User: Here are the two sequences, target first.
Target, the DUF7674 domain-containing protein from Rhizobium: MSKDKTNQSSFEFDRSNMFEPLLEADPSFCGMWESFKRTYESDDDELPNYIALAELARHLVQNLETGNTNRFSAVFDVVERWHLTGDPYVKETATIGLLEDLQNTRLHRNTRPEDFLSWLQPETRIWWVKVQEFWTTGKLIR
Starting binder, a nanobody: QVQLVESGGGLVQAGGSLRLSCAASGSISGFLILGWYRQAPGKQRELVAAILFGGRIYYADSVKGRFTLSRDNAKNTVYLQMNSLKPEDTAVYYCNVLLDDEYWGQGTQVTVSS

The predicted pose of the binder on its target:
């Protein structure tokens, strides 16, 4: 007997739904997300979520810089779930799209990437460290 | 502050080639996104090609295989080589960089005649 669709896919998130829980966790990102969708929706192209994740990284660092961190627990819970239950695209973009960008020192004026560490849950923290190693050694992430 | 200046646009026949250049003043080191958008009359601005932080390059499906994005770090310049141009590529092309803020050039017109 064939298993139902939920057993067969097993992924909670794919590229089409990955931002839904993020917008619930941090509604202040909704405007940027809507602008991203208007700019990049195309009949022939899938949305380039890496670009939205760059905007999200900038948004989160700005909130860190200004002390607006009351949503960070909810946001990084979503990021942890992306790493645990996302499909291969979501897992890749969560690390390479988001965590790499959060470590971009150009975004930080009065903070450092390490100031995010207290918000990172276990799986996200593993990948955070691998991204740090990439910057210092050139060793590929995976 | 960063300023972006595009050049290399013009009129070209279908099947022809152009190379767009975007020279940046000021440091763009650590950019999140660096690349080219285009906007045809009456259309929304759309991404054409971009280099992401970490070096990944994105191309819109409509230009894959025809356009090549490259950069010269010593000249602080990004290039868009456009081959096999089609009338549908007619647009104003804008250079864009996303850093801690977002910066745009003034745009350069590309017109492809059939």
């Amino acid at each position: 007997m064939s298993k139902d669709k939920t057993n067969q896919s097993s992924f909670e998130f794919d590229r089409s739904n990955m931002f839904e829980p993020l917008l619930e966790a941090d509604p202040s990102f909704c405007g940027m997300w809507e602008s991203f969708k208007r700019t990049y929706e195309s009949d022939d192209d899938e949305l380039p979520n890496y670009i939205a994740l760059a905007e999200l990284a900038r948004h989160l660092v700005q909130n860190l810089e200004t002390g607006n961190t009351n949503r960070f627990s909810a946001v990084f819970d979503v990021v942890e779930r992306w790493h645990l239950t996302g499909d291969p695209y979501v897992k890749e973009t969560a690390t390479i799209g988001l965590l790499e960008d959060l470590q971009n020192t150009r975004l930080h004026r009065n903070t450092r990437p390490e100031d995010f560490l207290s918000w990172l849950q276990p799986e996200t923290r593993i990948w955070w460290v691998k991204v740090q190693e990439f910057w210092t050694t050139g060793k590929l992430i995976r | 502050q960063v300023q972006l200046v595009e050049s290399g646009g013009g009129l070209v026949q279908a099947g022809g080639s152009l190379r767009l250049s975007c020279a940046a003043s000021g440091s763009i080191s650590g950019f999140l996104i660096l690349g080219w958008y285009r906007q045809a009359p009456g259309k929304q601005r759309e991404l054409v090609a971009a280099i992401l932080f970490g070096g990944r390059i994105y191309y819109a499906d409509s230009v894959k295989g025809r356009f090549t994005l490259s950069r010269d770090n010593a000249k602080n310049t990004v290039y868009l080589q456009m081959n096999s141009l089609k009338p549908e590529d007619t647009a104003v092309y804008y250079c864009n960089v996303l850093l801690d803020d977002e910066y745009w050039g003034q745009g350069t017109q590309v017109t492809v005649s059939s």
Where does the binder sit, and where does that picture come from?

Expert: Residues are counted straight along each chain, not by an antibody scheme. The target offers a mixed surface. Y40, Y50, I51 and A54 form a greasy, aromatic stretch, R58, R106 and R109 bring positive charge, and E100, D101 and D45 bring negative charge. On the binder, L32 and I33 of CDR1 lie against the greasy part, and S27 and S29 hydrogen-bond to target R106 through their backbones. CDR2 covers target Y50 and P48, while CDR3 reaches target R58, R106 and R109. Both the structures and the binding outcomes are computed from predicted complexes, not measured. The starting design is the first reference.

User: Take R56->W in CDR2. What does the arginine do, and what happens to the mutant?

Expert: In the reference, R56 lies against target Y50. With tryptophan there, predicted affinity falls sharply, and the model no longer places the complex with confidence, so there are no new contacts to read. The likely problem is the loss of the arginine's positive charge. The reference stays.

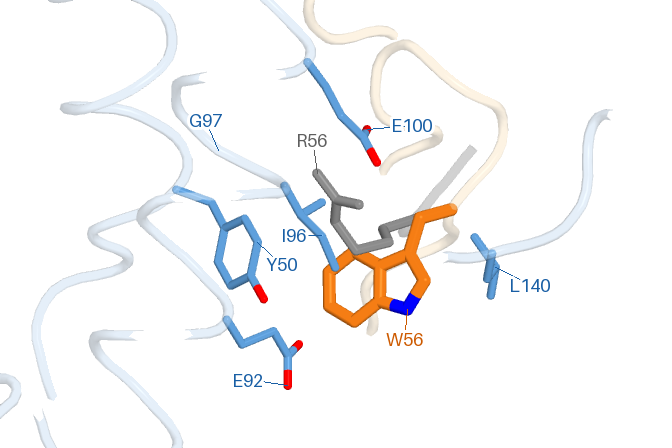
R56->W near target Y50, I96 and E100, with the old side chain gray, the new one orange and the target blue. These views use one predicted model apiece and draw its polar contacts as dashes; the description keeps to bonds found in a majority of the models.

User: What if R56->W comes together with S27->R in CDR1?

Expert: S27 gives a backbone hydrogen bond to target R106, and R56 again rests on Y50. This double mutant also drops far below the reference in predicted affinity, without a trustworthy pose. R56->W probably weighs heavily, having failed alone. An arginine at 27 would also bring positive charge towards R106, but its share can't be separated. The reference is unchanged.

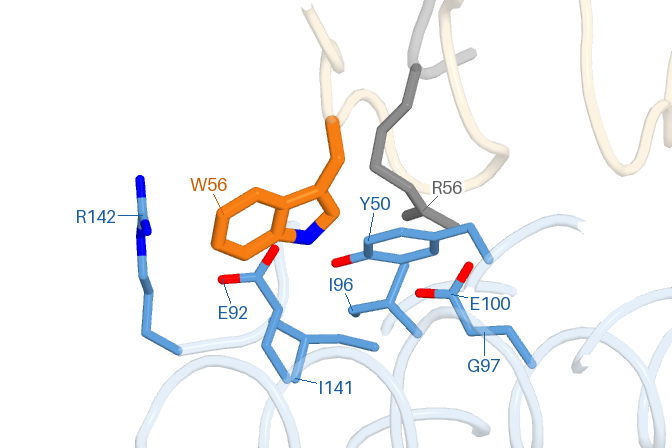
R56->W, from the mutant that also carries S27->R, near target Y50, E92 and I96.

User: Next, I33->L in CDR1 with R56->M in CDR2?

Expert: I33 packs against target I51 and A54, and R56 against Y50. Predicted affinity falls a long way, and the binding pose becomes unreliable. Methionine, like tryptophan, carries no charge, which may be the main loss. I33->L keeps a greasy side chain of the same size, so its part stays unclear. The reference holds.

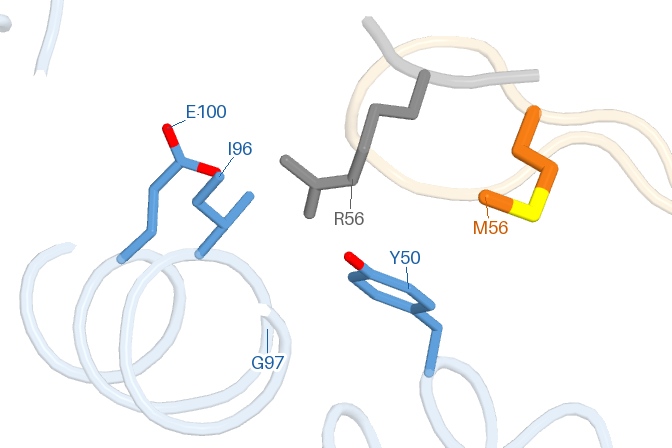
R56->M, from the mutant that also carries I33->L, near target Y50, I96 and E100.

User: And L98->W in CDR3, alone?

Expert: L98 packs against target R58. The substitution costs a great deal of predicted affinity, and the model can't settle on a pose. Tryptophan is much larger than leucine, so crowding is a reasonable guess. The starting design remains the reference.

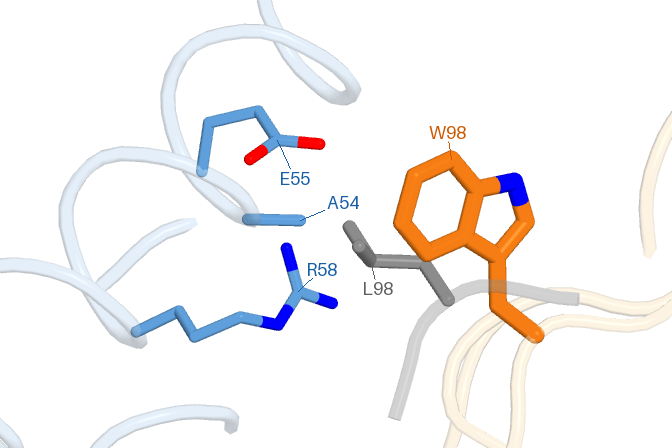
L98->W near target A54, E55 and R58.

User: Now Y58->E, at the end of CDR2. The tyrosine becomes an acid.

Expert: Y58 packs on target P48. Here predicted affinity rises clearly, and this mutant becomes the new reference. E58 now lies against target Y50. Elsewhere, binder Y37 reaches target I51, and the side chain of binder Q44 hydrogen-bonds to the backbone of target R38. Those added contacts may account for the gain, though binder E46 also comes close to target D45, a pairing of like charges.

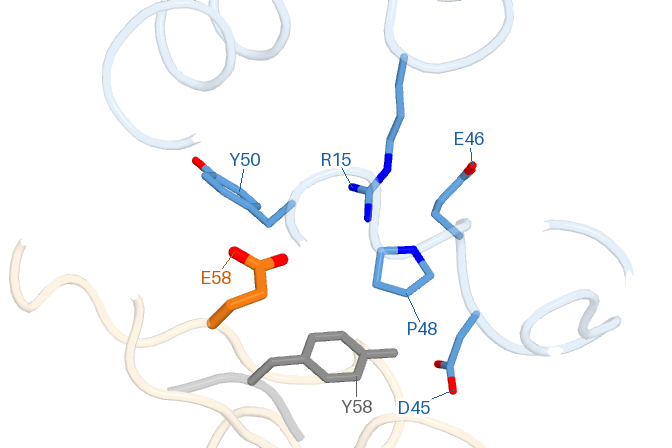
Y58->E near target D45, P48 and Y50.

User: From that reference, what do S27->H and E58->Y do together?

Expert: S27 holds target R106 through its backbone, and E58 lies on Y50. Predicted affinity falls steeply. H27 keeps the backbone bond, while Y58 returns to P48. Binder Y37 loses I51, binder L47 loses P48, and D61 loses its backbone bond to target D45. The lost contacts fit the drop, and the return to tyrosine agrees with the previous result, but histidine's effect isn't isolated. The reference keeps E58.

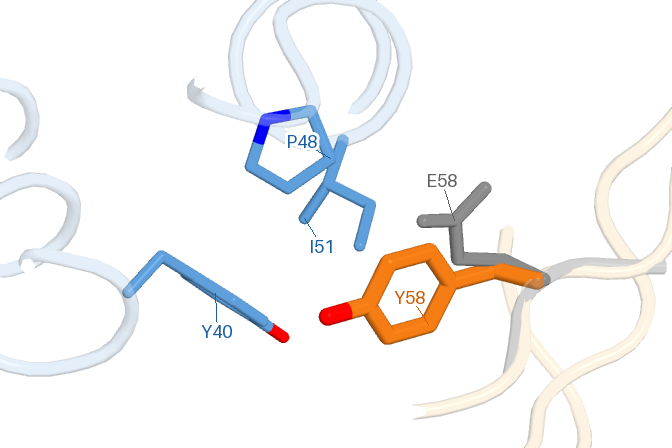
E58->Y, from the mutant that also carries S27->H, near target Y40, P48 and I51, with the old binder laid onto the new pose.

User: What about R56->I in this reference?

Expert: R56 now forms a salt bridge with target E92. Its replacement sends predicted affinity far down, with no dependable pose. Isoleucine has no charge to offer E92, which is the simplest explanation. Nothing is carried forward.

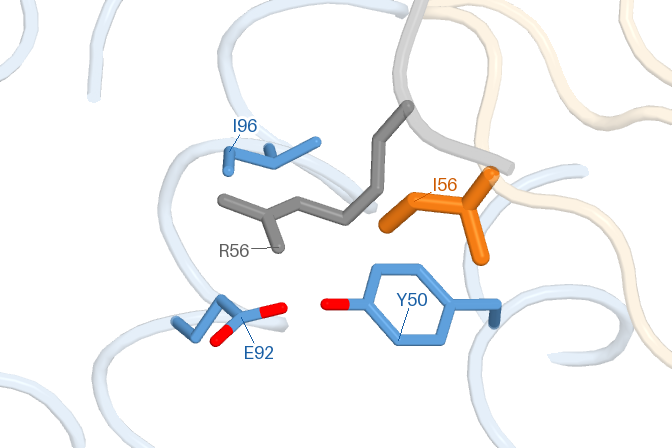
R56->I near target Y50, E92 and I96.

User: And R56->V, paired with S29->Y in CDR1?

Expert: S29 gives a backbone hydrogen bond to target R106, and R56 pairs with E92. The mutant is worse, though less drastically: predicted affinity falls, but a pose survives. Y29 keeps the backbone bond, and V56 packs on target Y50 and I96. The E92 salt bridge is gone, as are binder Y37's packing on I51 and the Q44 bond to R38. Greasy contact apparently doesn't make up for these losses. The reference stands.

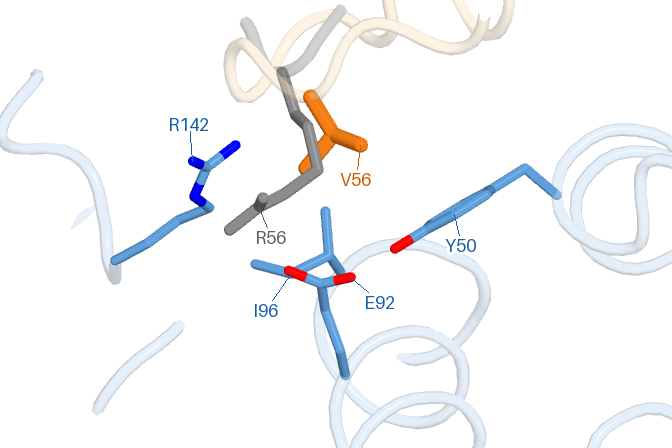
R56->V, from the mutant that also carries S29->Y, near target Y50, E92 and I96.

User: Try I33->Q in CDR1 with D100->Q in CDR3.

Expert: I33 packs on target A54. D100 forms a salt bridge with target R109 and a backbone hydrogen bond to R58. With both replaced, predicted affinity collapses and the pose can't be trusted. Glutamine is polar where I33 is greasy, and neutral where D100 is charged. Either change could hurt, and the pair doesn't say which does. The reference remains.

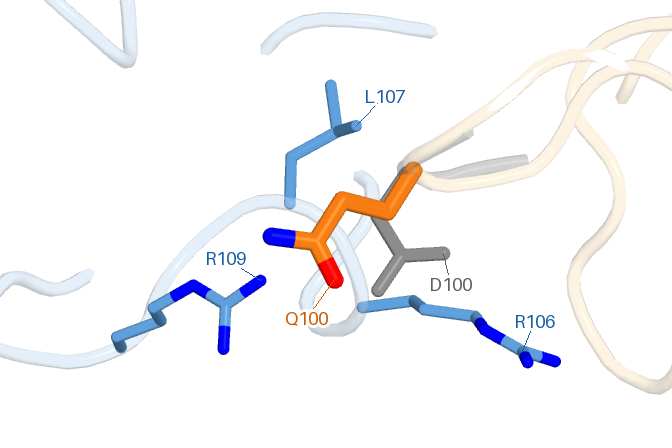
D100->Q, from the mutant that also carries I33->Q, near target R106, L107 and R109, laid onto the earlier design's pose.

User: Then I33->S, with D101->E in CDR3?

Expert: I33 sits against target A54, while the binder's D101 makes only marginal contact with target R58. Again there is a large fall in predicted affinity and no clear pose. D101->E preserves the negative charge, so the small, polar serine at 33 is the likelier culprit, though this isn't proven. The reference does not move.

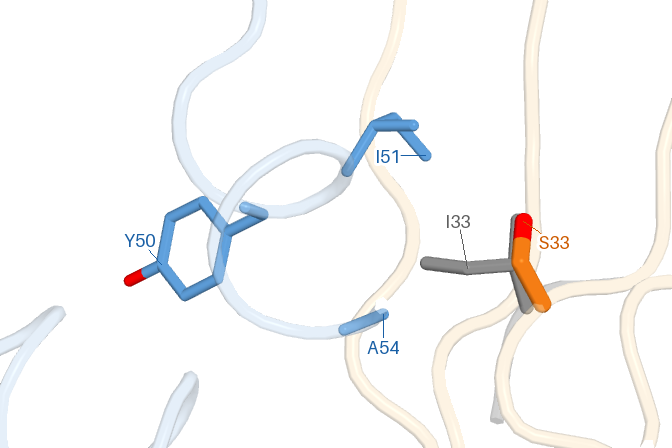
I33->S, from the mutant that also carries D101->E, near target Y50, I51 and A54.

User: Two neighbors in CDR2 next: L52->W and F53->H.

Expert: L52 packs on target Y50, and F53 on E100, N104 and W135. Predicted affinity rises strongly, making this mutant the new reference. The binder shifts on the target. W52 covers both Y50 and I96, and H53 hydrogen-bonds to target D101. E58 now meets Y40 and P48, although Y37 gives up Y40 and I51. A broad aromatic ring on a greasy patch and a polar one beside an acid both make sense, but the two arrive together, so neither can claim the gain.

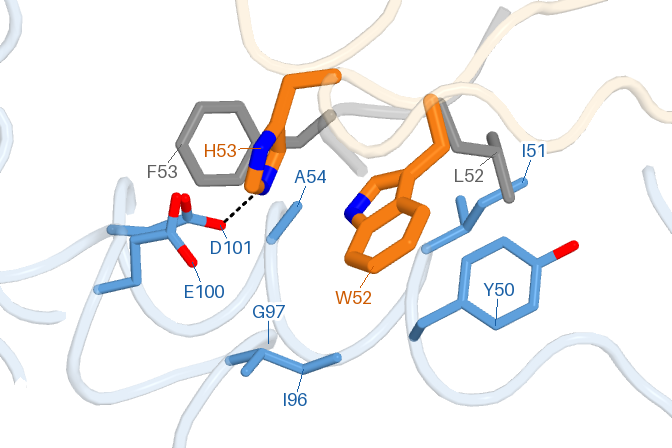
L52->W and F53->H near target Y50, I96 and D101, with the old binder laid onto the new pose.

User: Starting there, what follows from W52->A with E58->F?

Expert: W52 packs on target Y50 and I96. E58 touches Y40 and P48 and hydrogen-bonds to Y50. Predicted affinity falls severely, and the modelled pose loses its certainty. Alanine is too small to replace the tryptophan's surface, and phenylalanine can't form E58's hydrogen bond. The shares are unknown, and the reference is kept.

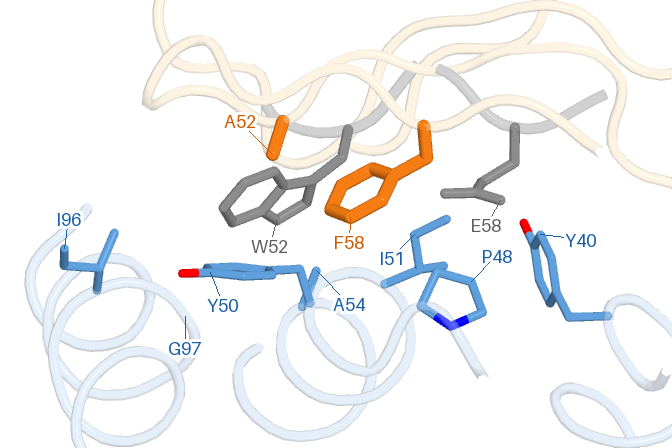
W52->A and E58->F near target Y40, Y50 and I96.

User: H53->F together with E58->Y?

Expert: H53 hydrogen-bonds to target D101, and E58 to Y50. This mutant lands far below the reference in predicted affinity, and its placement is uncertain. Phenylalanine can't hydrogen-bond to D101 through its side chain, which may matter, while tyrosine removes the acid at 58. The two effects stay entangled. No change is adopted.

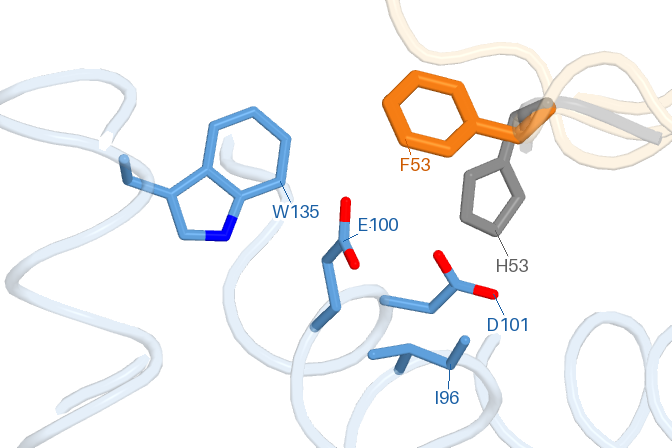
H53->F, from the mutant that also carries E58->Y, near target E100, D101 and W135, laid onto the earlier design's pose.

User: How about S29->D in CDR1 with W52->F in CDR2?

Expert: S29 holds target R106 by its backbone, and W52 covers Y50 and I96. Predicted affinity plunges, with no firm pose. Phenylalanine is aromatic but smaller than tryptophan, so lost coverage is possible. The contacts don't show whether the aspartate also does harm. The reference is as before.

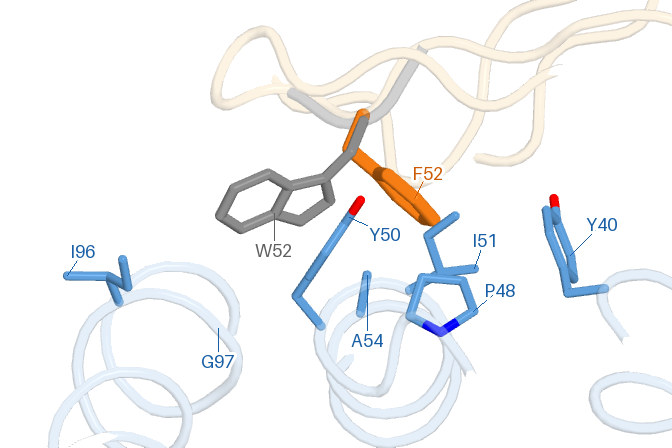
W52->F, from the mutant that also carries S29->D, near target Y50, I51 and I96, laid onto the earlier design's pose.

User: Does R56->W behave differently here, alongside L99->V in CDR3?

Expert: R56 packs on target Y50 in this reference, and L99 on R106. The answer is no: predicted affinity falls heavily, and the pose is again unresolved. Losing the charge at 56 remains a plausible cause. Valine is slightly smaller than leucine, but its effect can't be read separately. The reference persists.

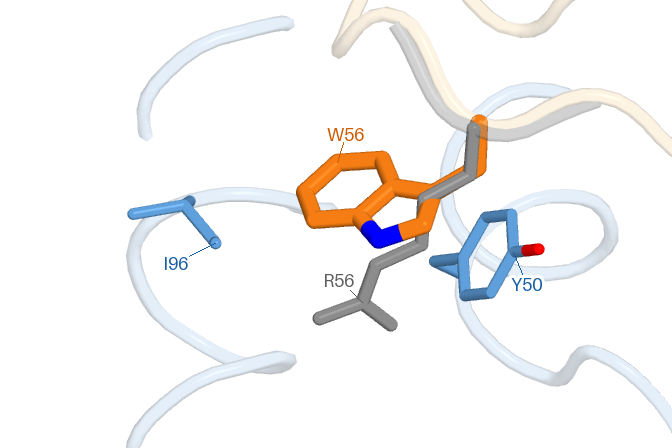
R56->W, from the mutant that also carries L99->V, near target Y50 and I96, laid onto the earlier design's pose.

User: And L32->E in CDR1 with E58->Y in CDR2?

Expert: L32 packs among target A54, R58, D101 and L107, and E58 contacts Y40, P48 and Y50. A steep loss of predicted affinity follows, and no pose stands out. Glutamate puts a charge where a greasy side chain was packed, near the acidic D101. E58->Y may add to the damage. The reference survives.

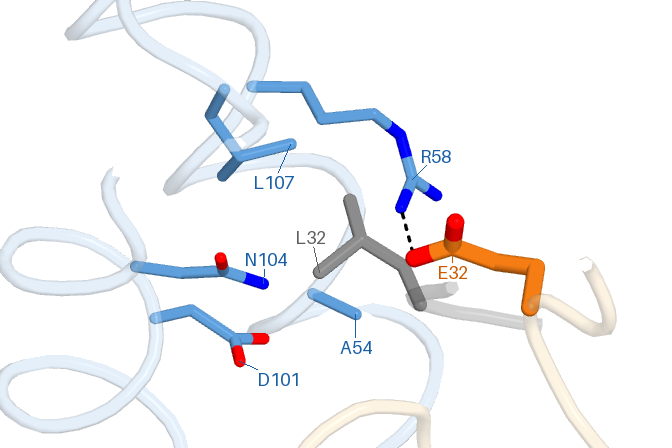
L32->E, from the mutant that also carries E58->Y, near target A54, R58 and D101.

User: E102->L in CDR3, by itself?

Expert: E102 has only a faint contact with target R58. Even so, predicted affinity drops sharply, and confidence in the pose goes with it. The contacts don't explain so large an effect. Loss of negative charge near R58 is one tentative idea. The reference is retained.

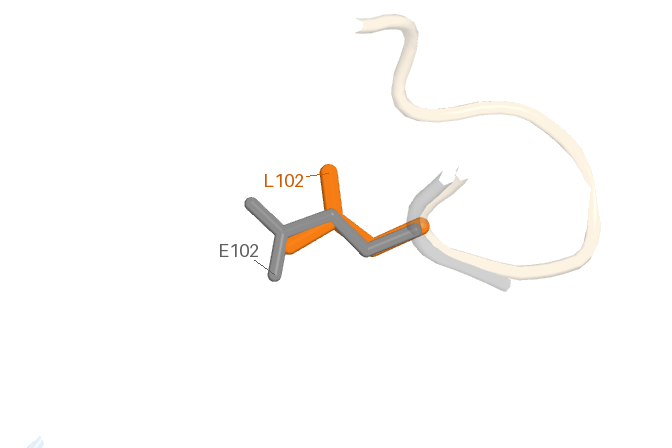
E102->L laid onto the earlier design's pose, where no target residue is close enough to be drawn.

User: What about L32->K with L99->W?

Expert: L32 fills the spot between target A54, R58, D101 and L107, and L99 packs on R106. Predicted affinity falls far, and the complex has no credible pose. Lysine, like glutamate, places a charge in a greasy contact, while tryptophan adds bulk at 99. Either could be responsible. The reference does not change.

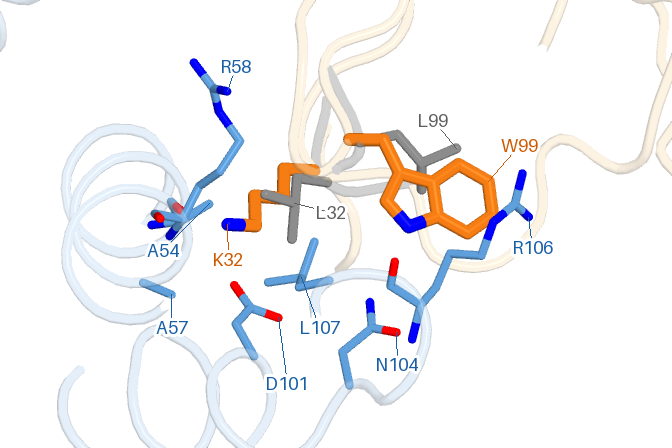
L32->K and L99->W near target A54, R58 and R106, laid onto the earlier design's pose.

User: Which design stands at the end?

Expert: The one carrying Y58->E, L52->W and F53->H, whose predicted affinity is far above that of the starting design.
Final design: QVQLVESGGGLVQAGGSLRLSCAASGSISGFLILGWYRQAPGKQRELVAAIWHGGRIEYADSVKGRFTLSRDNAKNTVYLQMNSLKPEDTAVYYCNVLLDDEYWGQGTQVTVSS

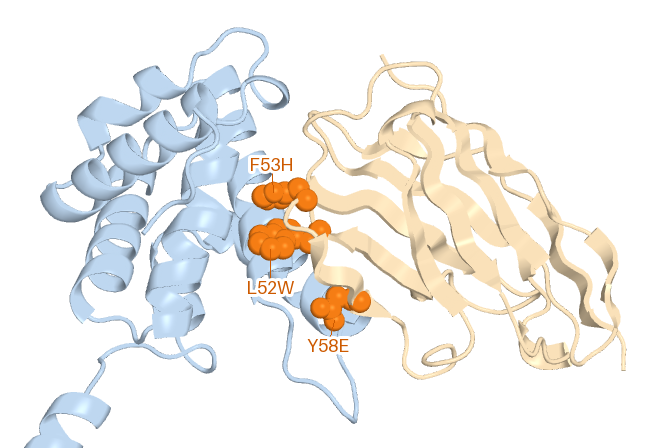
The whole final complex, with the target pale blue, the binder pale orange and the changed side chains as orange spheres.

User: So what does this target want from a binder?

Expert: In CDR2, the predictions favor a broad aromatic at 52 over target Y50 and I96, and a polar histidine at 53 beside D101, though that support is for the pair. At 58 they favor glutamate over tyrosine: the first swap shows it alone, and later returns to tyrosine, always with another change, all lose. Arginine at 56 is worth keeping, since tryptophan and isoleucine each fail alone.

In CDR1, they favor greasy side chains at 32 and 33, against A54 and its neighbors. Charge at 32 and polar groups at 33 appear only in failing pairs, so that advice is less certain. The backbones of S27 and S29 hold R106, and that of G30 holds N104.

In CDR3, leucine at 98 suits R58 better than tryptophan does, and glutamate at 102 should stay, for reasons the contacts leave open. Leucine at 99 against R106 and an acid at 100 facing R109 look sensible, but neither has been tested alone. Above all, the predictions advise against removing the charge at 56, adding bulk at 98 or neutralizing 102.